# Reading a Binding Face: Swaps Around a Strand Tryptophan

What would you put against a tryptophan lying on a protein's surface? This one sits on a strand of the PC4 C-terminal domain-containing protein, a bacterial relative of the transcriptional coactivator p15. It is broad, flat and mostly nonpolar, but its neighborhood is mixed: acids and a histidine on nearby strands, and a helix offering both greasy and charged side chains.

The binder is a nanobody, which meets the target through three loops, CDR1, CDR2 and CDR3. Structures and outcomes alike are computed by a model, not measured, so whether any of these designs really binds is unknown. Residues are numbered sequentially along each chain shown.

Target: MAEFTFNIEEHLLTLSENDKGWTKELNRVSFNGAEAKWDIRTWSPDHTKMGKGITLTNEEFKTILDAFRK

Starting nanobody, our first baseline: DVQLVESGGGLVQPGGSLRLSCAASESISSIYTLAWYRQGPGEQRELVAVIILEDYEIYADSVKGRFTISRDNAKNMVYLLMSNLRPEDTAVYYCNRRSRGPWGQGTQVTVSS

Here is the predicted structure of the unmutated complex.
């Protein structure tokens, strides 16, 4: 019936890469067709497998940006 | 998927100015990361400027103070205003929301005396 899906809609930063090619990235990711959220997560080299991560709302991400002054 | 088409490149003299345009095929009001990249001859593609959450602007050190990124959601446009151009700014410029592509054709900027 329902399958879990994800789509990396926007990519802002690659924060790190390990020696196996996994990256930690800041992206906007849509889960199950929902509106994309800011997402910090590790990814396999071909971006077909997700590691552990956390999502942020626009308001939470804006709070981070405002802390660094624009 | 949203198609982004770059235009406005050309041949300019050092110290000149140019405005690049990026036309979107759909509304960009829900796209929160829009960026310009460039790739010079024999070089890797590099980030030039990004506009985040409508109005947070981040620039590469090499272009700070000379380039300005902006967006116009009503017209579905992203712009790069380039001032005080240098030969080192010679490149194909690309607009994208993803740093890994896919890439459009880009628009060539050539700064030559």
């Amino acid at each position: 019936m329902a399958e879990f899906t994800f789509n990396i809609e926007e990519h802002l930063l690659t924060l790190s890469e390990n020696d196996k090619g996994w990256t930690k990235e800041l992206n906007r990711v849509s889960f199950n067709g929902a509106e994309a959220k800011w997402d910090i997560r590790t990814w396999s080299p071909d971006h077909t497998k997700m590691g552990k991560g956390i999502t942020l709302t626009n308001e939470e991400f804006k709070t981070i940006l405002d802390a660094f002054r624009k | 998927d949203v198609q982004l088409v770059e235009s406005g490149g050309g041949l300019v003299q050092p110290g000149g100015s140019l405005r690049l345009s990026c036309a979107a095929s759909e509304s960009i009001s829900s796209i929160y990361t829009l960026a310009w990249y460039r790739q010079g001859p024999g070089e890797q593609r590099e980030l030039v400027a990004v506009i985040i959450l409508e109005d947070y602007e981040i620039y590469a050190d090499s272009v700070k103070g000379r380039f300005t990124i902006s967006r116009d959601n009503a017209k579905n446009m992203v712009y790069l205003l380039m001032s005080n151009l240098r030969p080192e700014d010679t490149a194909v410029y690309y607009c994208n929301r993803r740093s890994r592509g896919p890439w459009g054709q880009g628009t060539q900027v050539t700064v030559s005396s």

The tryptophan is Trp38. CDR1 and CDR2 lie near it, CDR2 reaches on to the helix around Lys62 and Asp66, and CDR3 runs beside the target's Glu9, Glu10 and His11.

## R100P

What happens if the binder's Arg100, in CDR3, becomes proline? The mutant is expected to be a weaker binder, so the baseline stands. Arg100 hydrogen-bonds to the target's His11 and His47, packs on both, and forms a salt bridge with Glu25. Proline has no charge to offer that acid, which probably matters here. The model gives no reliable position for Pro100, so its own contacts can't be read.

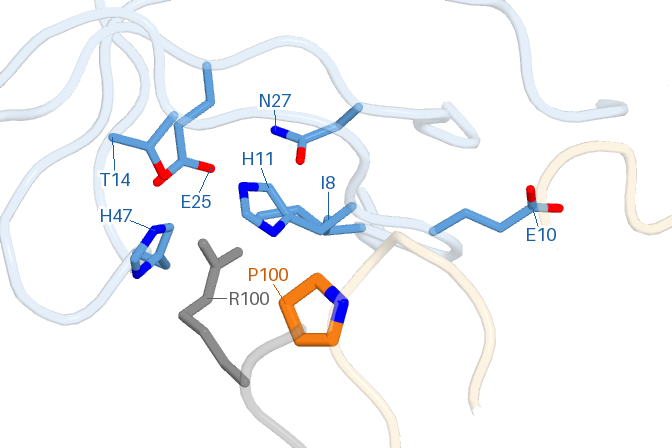
R100P, with the old side chain gray, the new one orange and the target's residues, including His11, Glu25 and His47, in blue, laid onto the earlier design's pose. In every panel, a dashed line is a polar contact in that particular model; the text follows the consensus of the predictions, so the two can differ.

## T33H, L53M, D55E and R98H

Now four swaps at once: T33H in CDR1, L53M and D55E in CDR2, R98H in CDR3. Do they help together? They do: the mutant scores above the baseline and replaces it, so all four are carried forward.

His33 keeps Thr33's contacts with Glu10 and Leu12 and adds a hydrogen bond to the backbone of His11. Met53 covers the same residues as Leu53: Trp38, Asn58, Phe61 and Lys62. His98 keeps a hydrogen bond to the backbone of Glu9, though Arg98's bond to Ile8 goes. Asp55 had no steady contact, whereas Glu55 pairs with Arg69 while sitting near the like-charged Asp66. The longer acid may simply reach farther, but nothing here says which swap earns the gain.

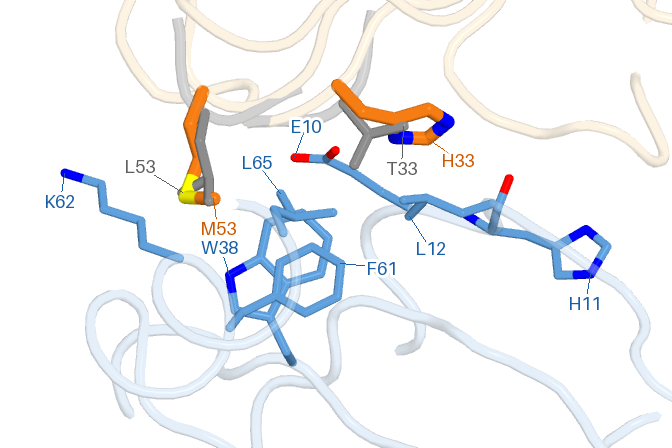
L53M and T33H beside the target's Glu10, His11, Leu12, Trp38, Phe61 and Lys62.

## R97L

Does Arg97, in the middle of CDR3, need its charge? Apparently not much: R97L comes out level with the baseline in the prediction, and is not carried forward. Both Arg97 and Leu97 pack on the target's Glu10 and pair backbone to backbone with His11. That pairing doesn't depend directly on the side chain, which may be why so little changes, even though neighboring His98 loses its contacts with Glu9.

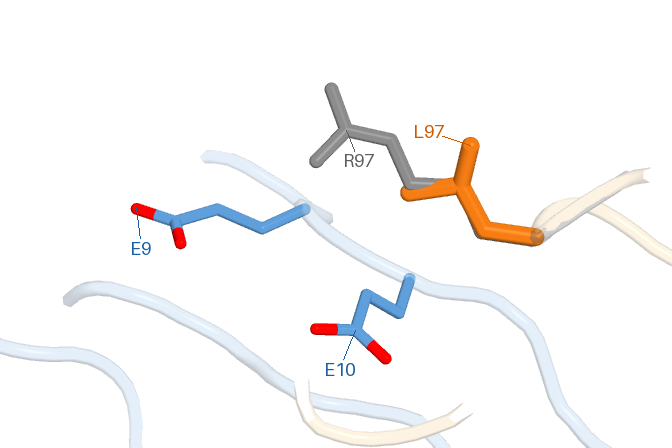
R97L beside the target's Glu9 and Glu10.

## Y56E

Tyr56, in CDR2, faces a helix with both a lysine and an acid. Would a glutamate do better there? The swap is expected to hurt, and by a large margin, so the baseline keeps its tyrosine.

Tyr56 packs on the target's Lys62, Leu65, Asp66 and Arg69, and hydrogen-bonds to Asp66. Glu56 gains salt bridges with Lys62 and Arg69 but packs only on Arg69, and its negative charge lies close to that of Asp66. The new salt bridges probably don't repay the lost ring and the added repulsion.

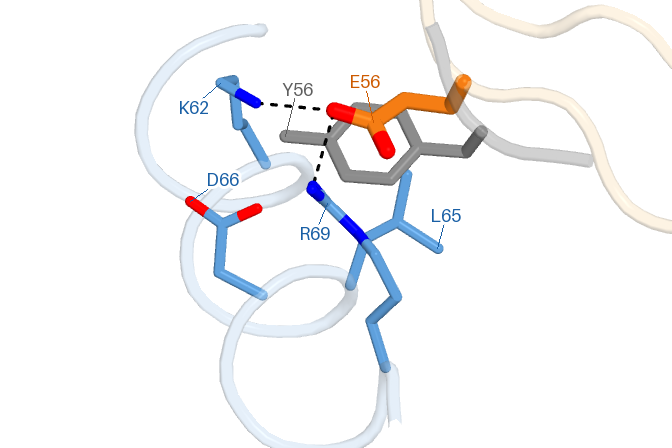
Y56E among the target's Lys62, Leu65, Asp66 and Arg69.

## Y32R with Y56D

Suppose CDR1 gains a positive charge through Y32R while CDR2 gains a negative one through Y56D. Do the two balance out? No: this double mutant falls far behind the baseline in the prediction, and neither swap is kept.

Tyr32 packs on the target's Arg28, Trp38 and Asn58. Arg32 loses Asn58 and gains a salt bridge with Glu35, but sits near Arg28, another positive charge. Asp56 pairs with Lys62 and Arg69, yet lies near Asp66. Each newcomer thus has a like-charged neighbor, a plausible cost, though the pair can't tell us how to divide the blame.

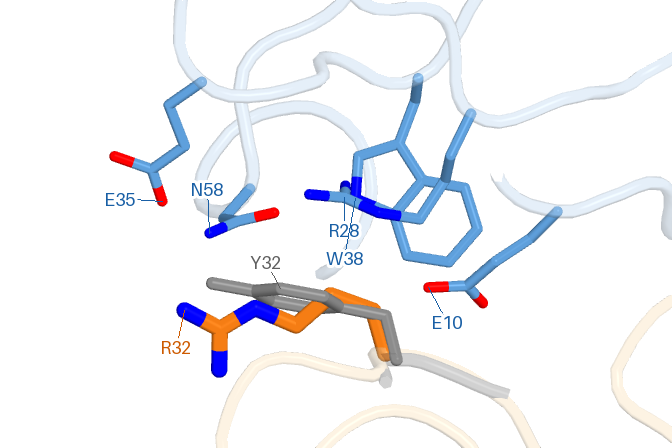
Y32R near the target's Glu10, Arg28, Glu35, Trp38 and Asn58.

## Y32R, E55S, Y56L and R100P

Can the interface absorb changes in all three loops: Y32R, E55S, Y56L and R100P? The prediction is a large loss, and the baseline stays put. No dependable placement emerges for any of the four new residues. What we can list is what the baseline had at stake: Glu55's salt bridge with the target's Arg69, Tyr56's packing on the helix, and Arg100's pairing with Glu25. Neither serine nor leucine nor proline carries a charge to rebuild those salt bridges, but the individual shares remain unknown.

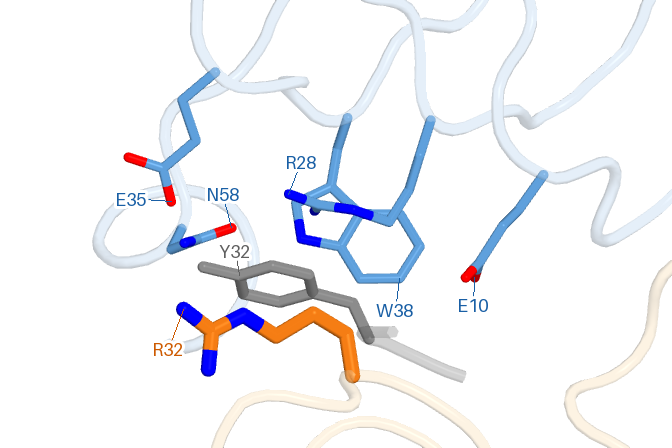
Y32R beside the target's Glu10, Arg28, Glu35, Trp38 and Asn58.

## H33K, Y56E, H98R and S99L

Here is another foursome: H33K, Y56E, H98R and S99L. Is the baseline beaten? Far from it; the mutant scores well below and is dropped. His33 and His98 both touch the target's Glu10, so one might expect added positive charge to be welcome. But no trustworthy pose supports that idea, and Y56E is already predicted to do great harm alone. The other three swaps can't be judged from this result.

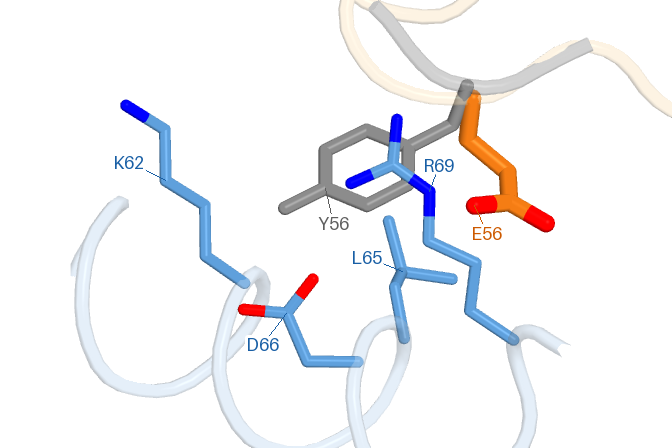
Y56E, laid onto the earlier design's pose, with the target's Lys62, Leu65, Asp66 and Arg69.

## Y56R

If a negative charge fails at position 56, what about a positive one facing Asp66? Y56R is also expected to be a much weaker binder, and the baseline is unchanged. Arg56 keeps none of tyrosine's packing on the target's helix, and its one listed contact is a hydrogen bond to the backbone of Leu65. Nearby Glu55 also loses its backbone hydrogen bond to Arg69. As with glutamate, the likely cost is the missing aromatic surface.

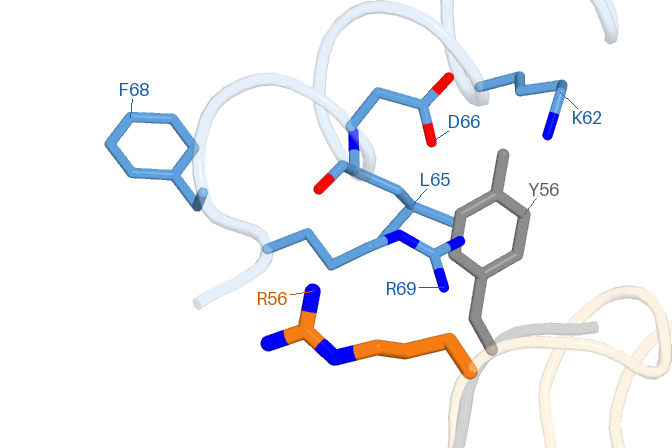
Y56R near the target's Lys62, Leu65, Asp66, Phe68 and Arg69.

## I31L with E55K

What if Glu55 has its charge reversed by E55K, while I31L makes a mild change in CDR1? A large predicted loss follows, so both swaps are left behind. Leu31 actually packs on the target's Glu10, where Ile31 makes only slight contact. Lys55, however, replaces a salt bridge with Arg69 by two positive charges close together. That repulsion is a reasonable suspect, though the swaps aren't tested separately.

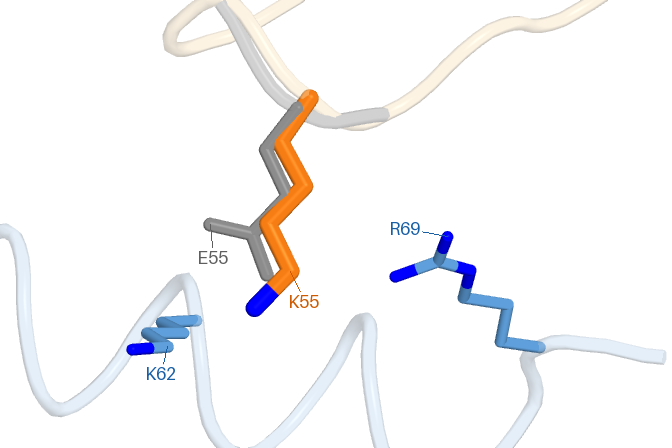
E55K facing the target's Lys62 and Arg69.

## H33R, Y56I, R97S and S99L

Could a greasy Ile56 replace the tyrosine, in the company of H33R, R97S and S99L? This mutant comes out far behind in the prediction, and the baseline remains. Isoleucine is nonpolar, so it can't keep Tyr56's side-chain hydrogen bond to the target's Asp66. Beyond that there is little to learn: the new residues have no settled positions, and four swaps share the result.

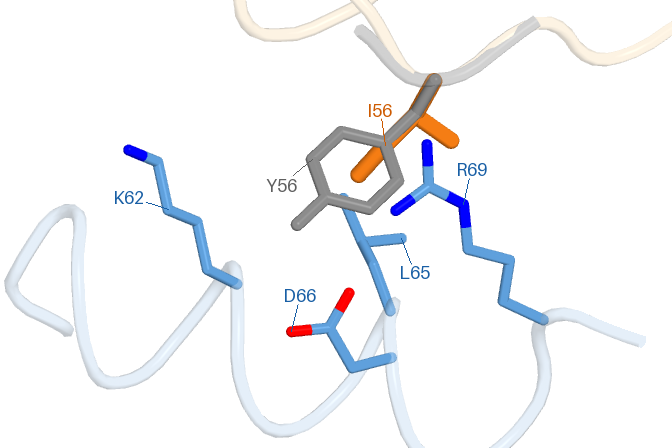
Y56I, laid onto the earlier design's pose, with the target's Lys62, Leu65, Asp66 and Arg69.

## Y32L with R100S

Are a smaller greasy residue in CDR1, Y32L, and a small polar one in CDR3, R100S, any gentler? The pair still scores below the baseline, which keeps its place. Leu32 holds on to the target's Arg28 and Trp38 but loses Asn58. Ser100 has only a faint touch on His11, and the contacts with His47 and Glu25 vanish. Arg97 gains contacts with Glu9, evidently not enough to compensate. Losing the charge at 100 may matter most, but the pair leaves that open.

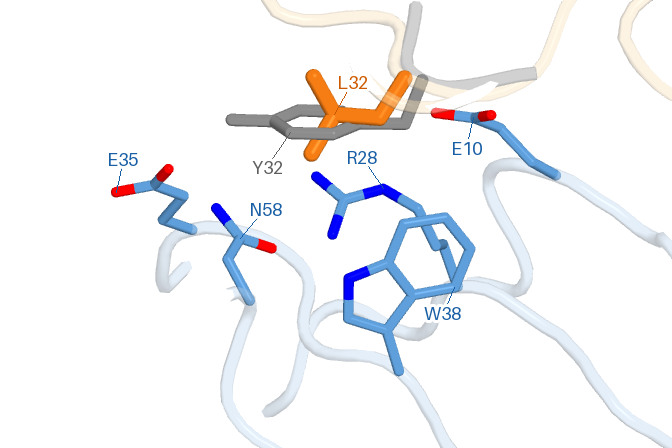
Y32L near the target's Glu10, Arg28, Glu35, Trp38 and Asn58.

## R97H

Back to position 97: leucine there made no real difference, so does histidine? This time there is a predicted gain, and R97H joins the baseline. Yet His97 makes the same listed contacts as Arg97, packing on the target's Glu10 and pairing through the backbone with His11. The contacts don't explain the improvement.

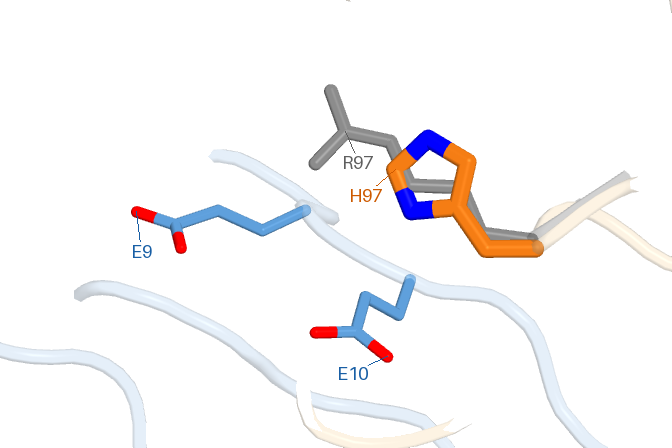
R97H beside the target's Glu9 and Glu10.

## Y32S with S99A

Can the binder profit from getting smaller? Y32S and S99A trim CDR1 and CDR3 together, and the mutant is expected to be a stronger binder. Both swaps enter the baseline.

Tyr32 gives up its packing on the target's Asn58 and a hydrogen bond to Glu35. Ser32 still touches Arg28 and Trp38, and hydrogen-bonds to Arg28. Ala99 loses serine's side-chain hydrogen bond to His11 but packs on that residue and keeps the backbone pairing. Next door, Arg100 gains a backbone hydrogen bond to His11. Smaller side chains may let the loops settle closer, though we can't say which swap matters more.

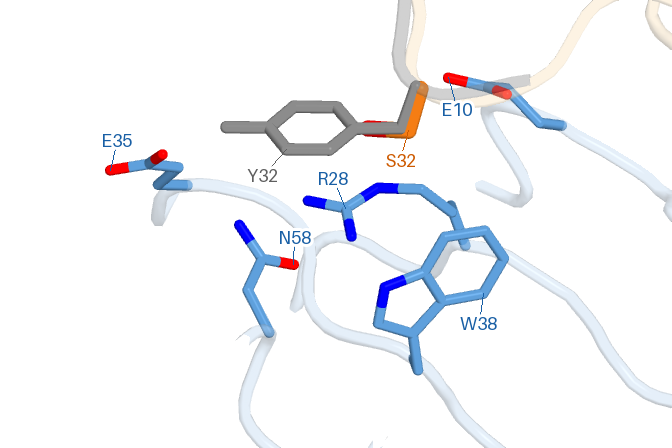
Y32S near the target's Glu10, Arg28, Glu35, Trp38 and Asn58.

## H33T with H98I

What if His33 goes back to threonine while His98 becomes isoleucine? H33T with H98I is predicted to be much worse, so both histidines stay. Thr33 still bonds to the target's Glu10 but loses the hydrogen bond to the backbone of His11. Ile98 barely grazes Glu9 and His11; its nonpolar side chain can't replace histidine's hydrogen bond to the backbone of Glu9. The backbone links from Ala99 and Arg100 to His11 disappear too. Which swap starts the trouble is unresolved.

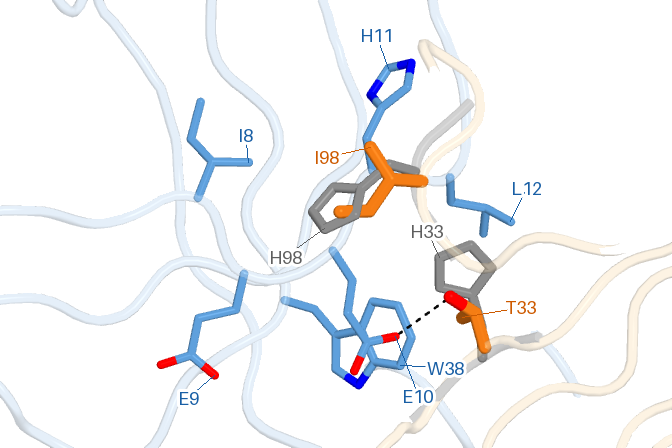
H33T and H98I among the target's Ile8, Glu9, Glu10, His11, Leu12 and Trp38.

## M53R with R100L

Would moving positive charge from CDR3 to CDR2 work, with M53R and R100L? The swaps are expected to hurt badly, and the baseline holds. Met53 packs on the target's Trp38, Asn58, Phe61 and Lys62; an arginine there would bring positive charge toward that lysine, while Leu100 can't pair with Glu25. These are only suspicions, since neither new residue is placed with confidence.

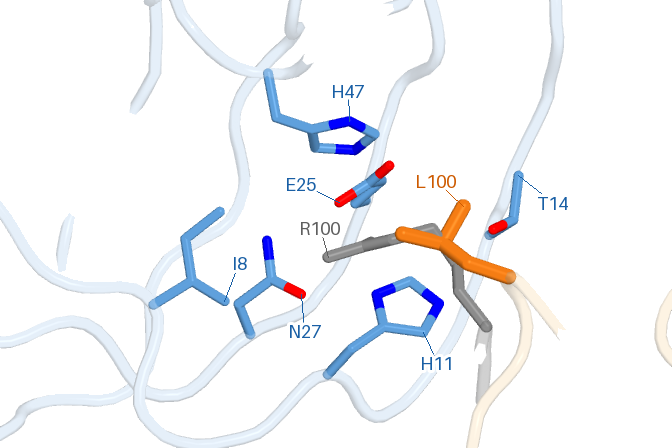
R100L near the target's Ile8, His11, Glu25, Asn27 and His47.

## H98Y with A99Y

If tyrosine serves so well at 56, why not put two in CDR3, as H98Y and A99Y? The mutant lands far below the baseline and goes no further. Tyr98 packs on more of the target, touching Ile8, Glu9, Glu10 and His11, but loses the hydrogen bond to the backbone of Glu9. Tyr99 keeps alanine's contacts, while His33 and His97 stop packing on Glu10. Bulk may be crowding the neighbors, but the contacts alone don't account for so large a drop.

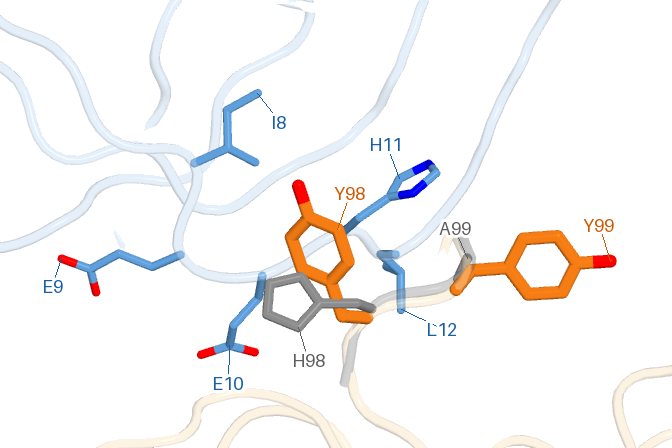
H98Y and A99Y beside the target's Ile8, Glu9, Glu10, His11 and Leu12.

## S32T, Y56W, A99M and R100K

Can close relatives stand in: S32T, Y56W, A99M and R100K? Together they bring a large predicted loss, and the baseline is kept. Tryptophan is aromatic and lysine is positive, so broad character is preserved at two positions. Size and shape may therefore matter as well, but with no reliable pose and four swaps combined, that stays a guess.

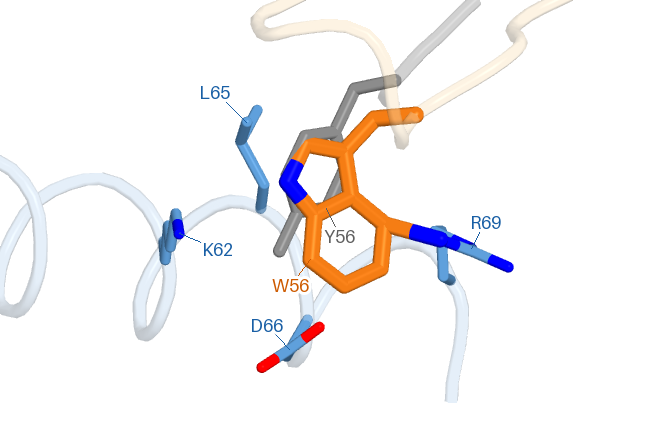
Y56W among the target's Lys62, Leu65, Asp66 and Arg69.

## I31Y, S32T, A99R and R100K

And if I31Y and A99R add bulk beside S32T and R100K? Again the mutant is expected to be a far weaker binder, and nothing is carried forward. Ala99 packs snugly on the target's His11, so a long, charged arginine may fit poorly there. The model settles on no clear arrangement, and no single swap can be singled out.

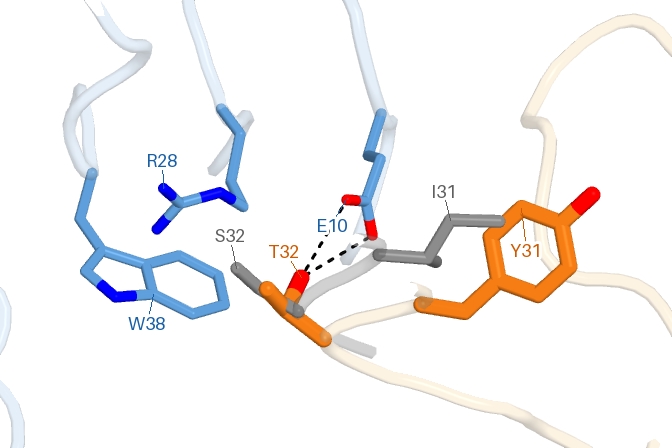
S32T and I31Y near the target's Glu10, Arg28 and Trp38.

## S32Q with I52R

What does Ile52 contribute, and can it be charged? With I52R and S32Q together, the mutant comes out far behind, leaving the baseline as it is. Ile52 packs on the target's Trp38 and Phe61, and a charged arginine is probably a poor partner for those rings. Gln32 may add to the damage; without a firm pose, we can't tell.

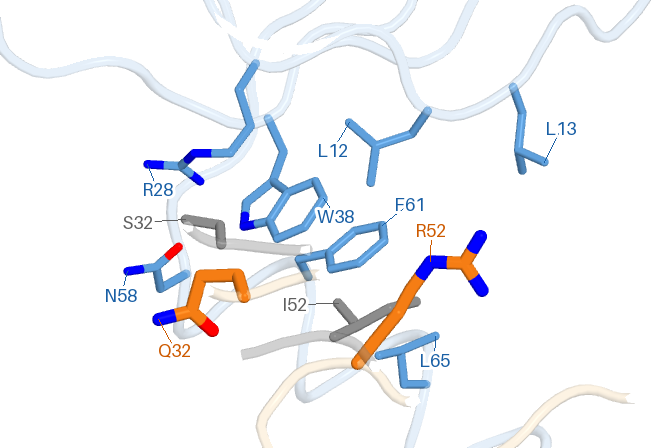
S32Q and I52R near the target's Leu12, Arg28, Trp38, Asn58 and Phe61.

## The design that stands

The overall best is the baseline that includes Y32S and S99A. It carries seven swaps from the start, Y32S, T33H, L53M, D55E, R97H, R98H and S99A, and is predicted to be far better than the starting nanobody, with moderate confidence in its interface.

Final nanobody: DVQLVESGGGLVQPGGSLRLSCAASESISSISHLAWYRQGPGEQRELVAVIIMEEYEIYADSVKGRFTISRDNAKNMVYLLMSNLRPEDTAVYYCNHHARGPWGQGTQVTVSS

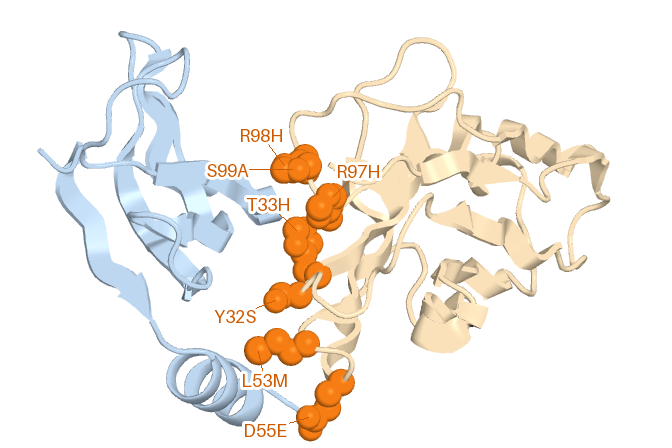
The whole final complex, with the target pale blue, the binder pale orange and the side chains that differ from the start as orange spheres.

## What this target wants from a binder

So what do the predictions favor? Against the target's helix, keep Tyr56: glutamate and arginine each fail badly alone, and every other replacement fails in company. An aromatic ring that also hydrogen-bonds to Asp66 seems to suit this spot, where charges of either sign do not. Beside it, an acid at 55 can pair with Arg69; lysine and serine there appear only in losing combinations.

Against Trp38 and Phe61, the favored side chains are nonpolar, Ile52 and Met53. Arginine at either place belongs to a poorly scoring pair, so avoiding charge there is sensible but not proven.

Along the strands, Arg100 is the firmest CDR3 lesson. Proline alone hurts, and serine, leucine and lysine all sit in losing mixtures, so keep the arginine that meets Glu25, His11 and His47. Histidine suits 33 and 98, where it can hydrogen-bond to target backbone, though its benefit was never isolated. Position 97 tolerates leucine and favors histidine, for reasons the contacts don't show. Small residues, Ser32 and Ala99, do well together, and the larger ones tried in their places all fall in losing combinations.

The broad advice is to match charge with its opposite, keep greasy contacts greasy, and not assume that a bigger side chain or an extra salt bridge will pay for what it displaces.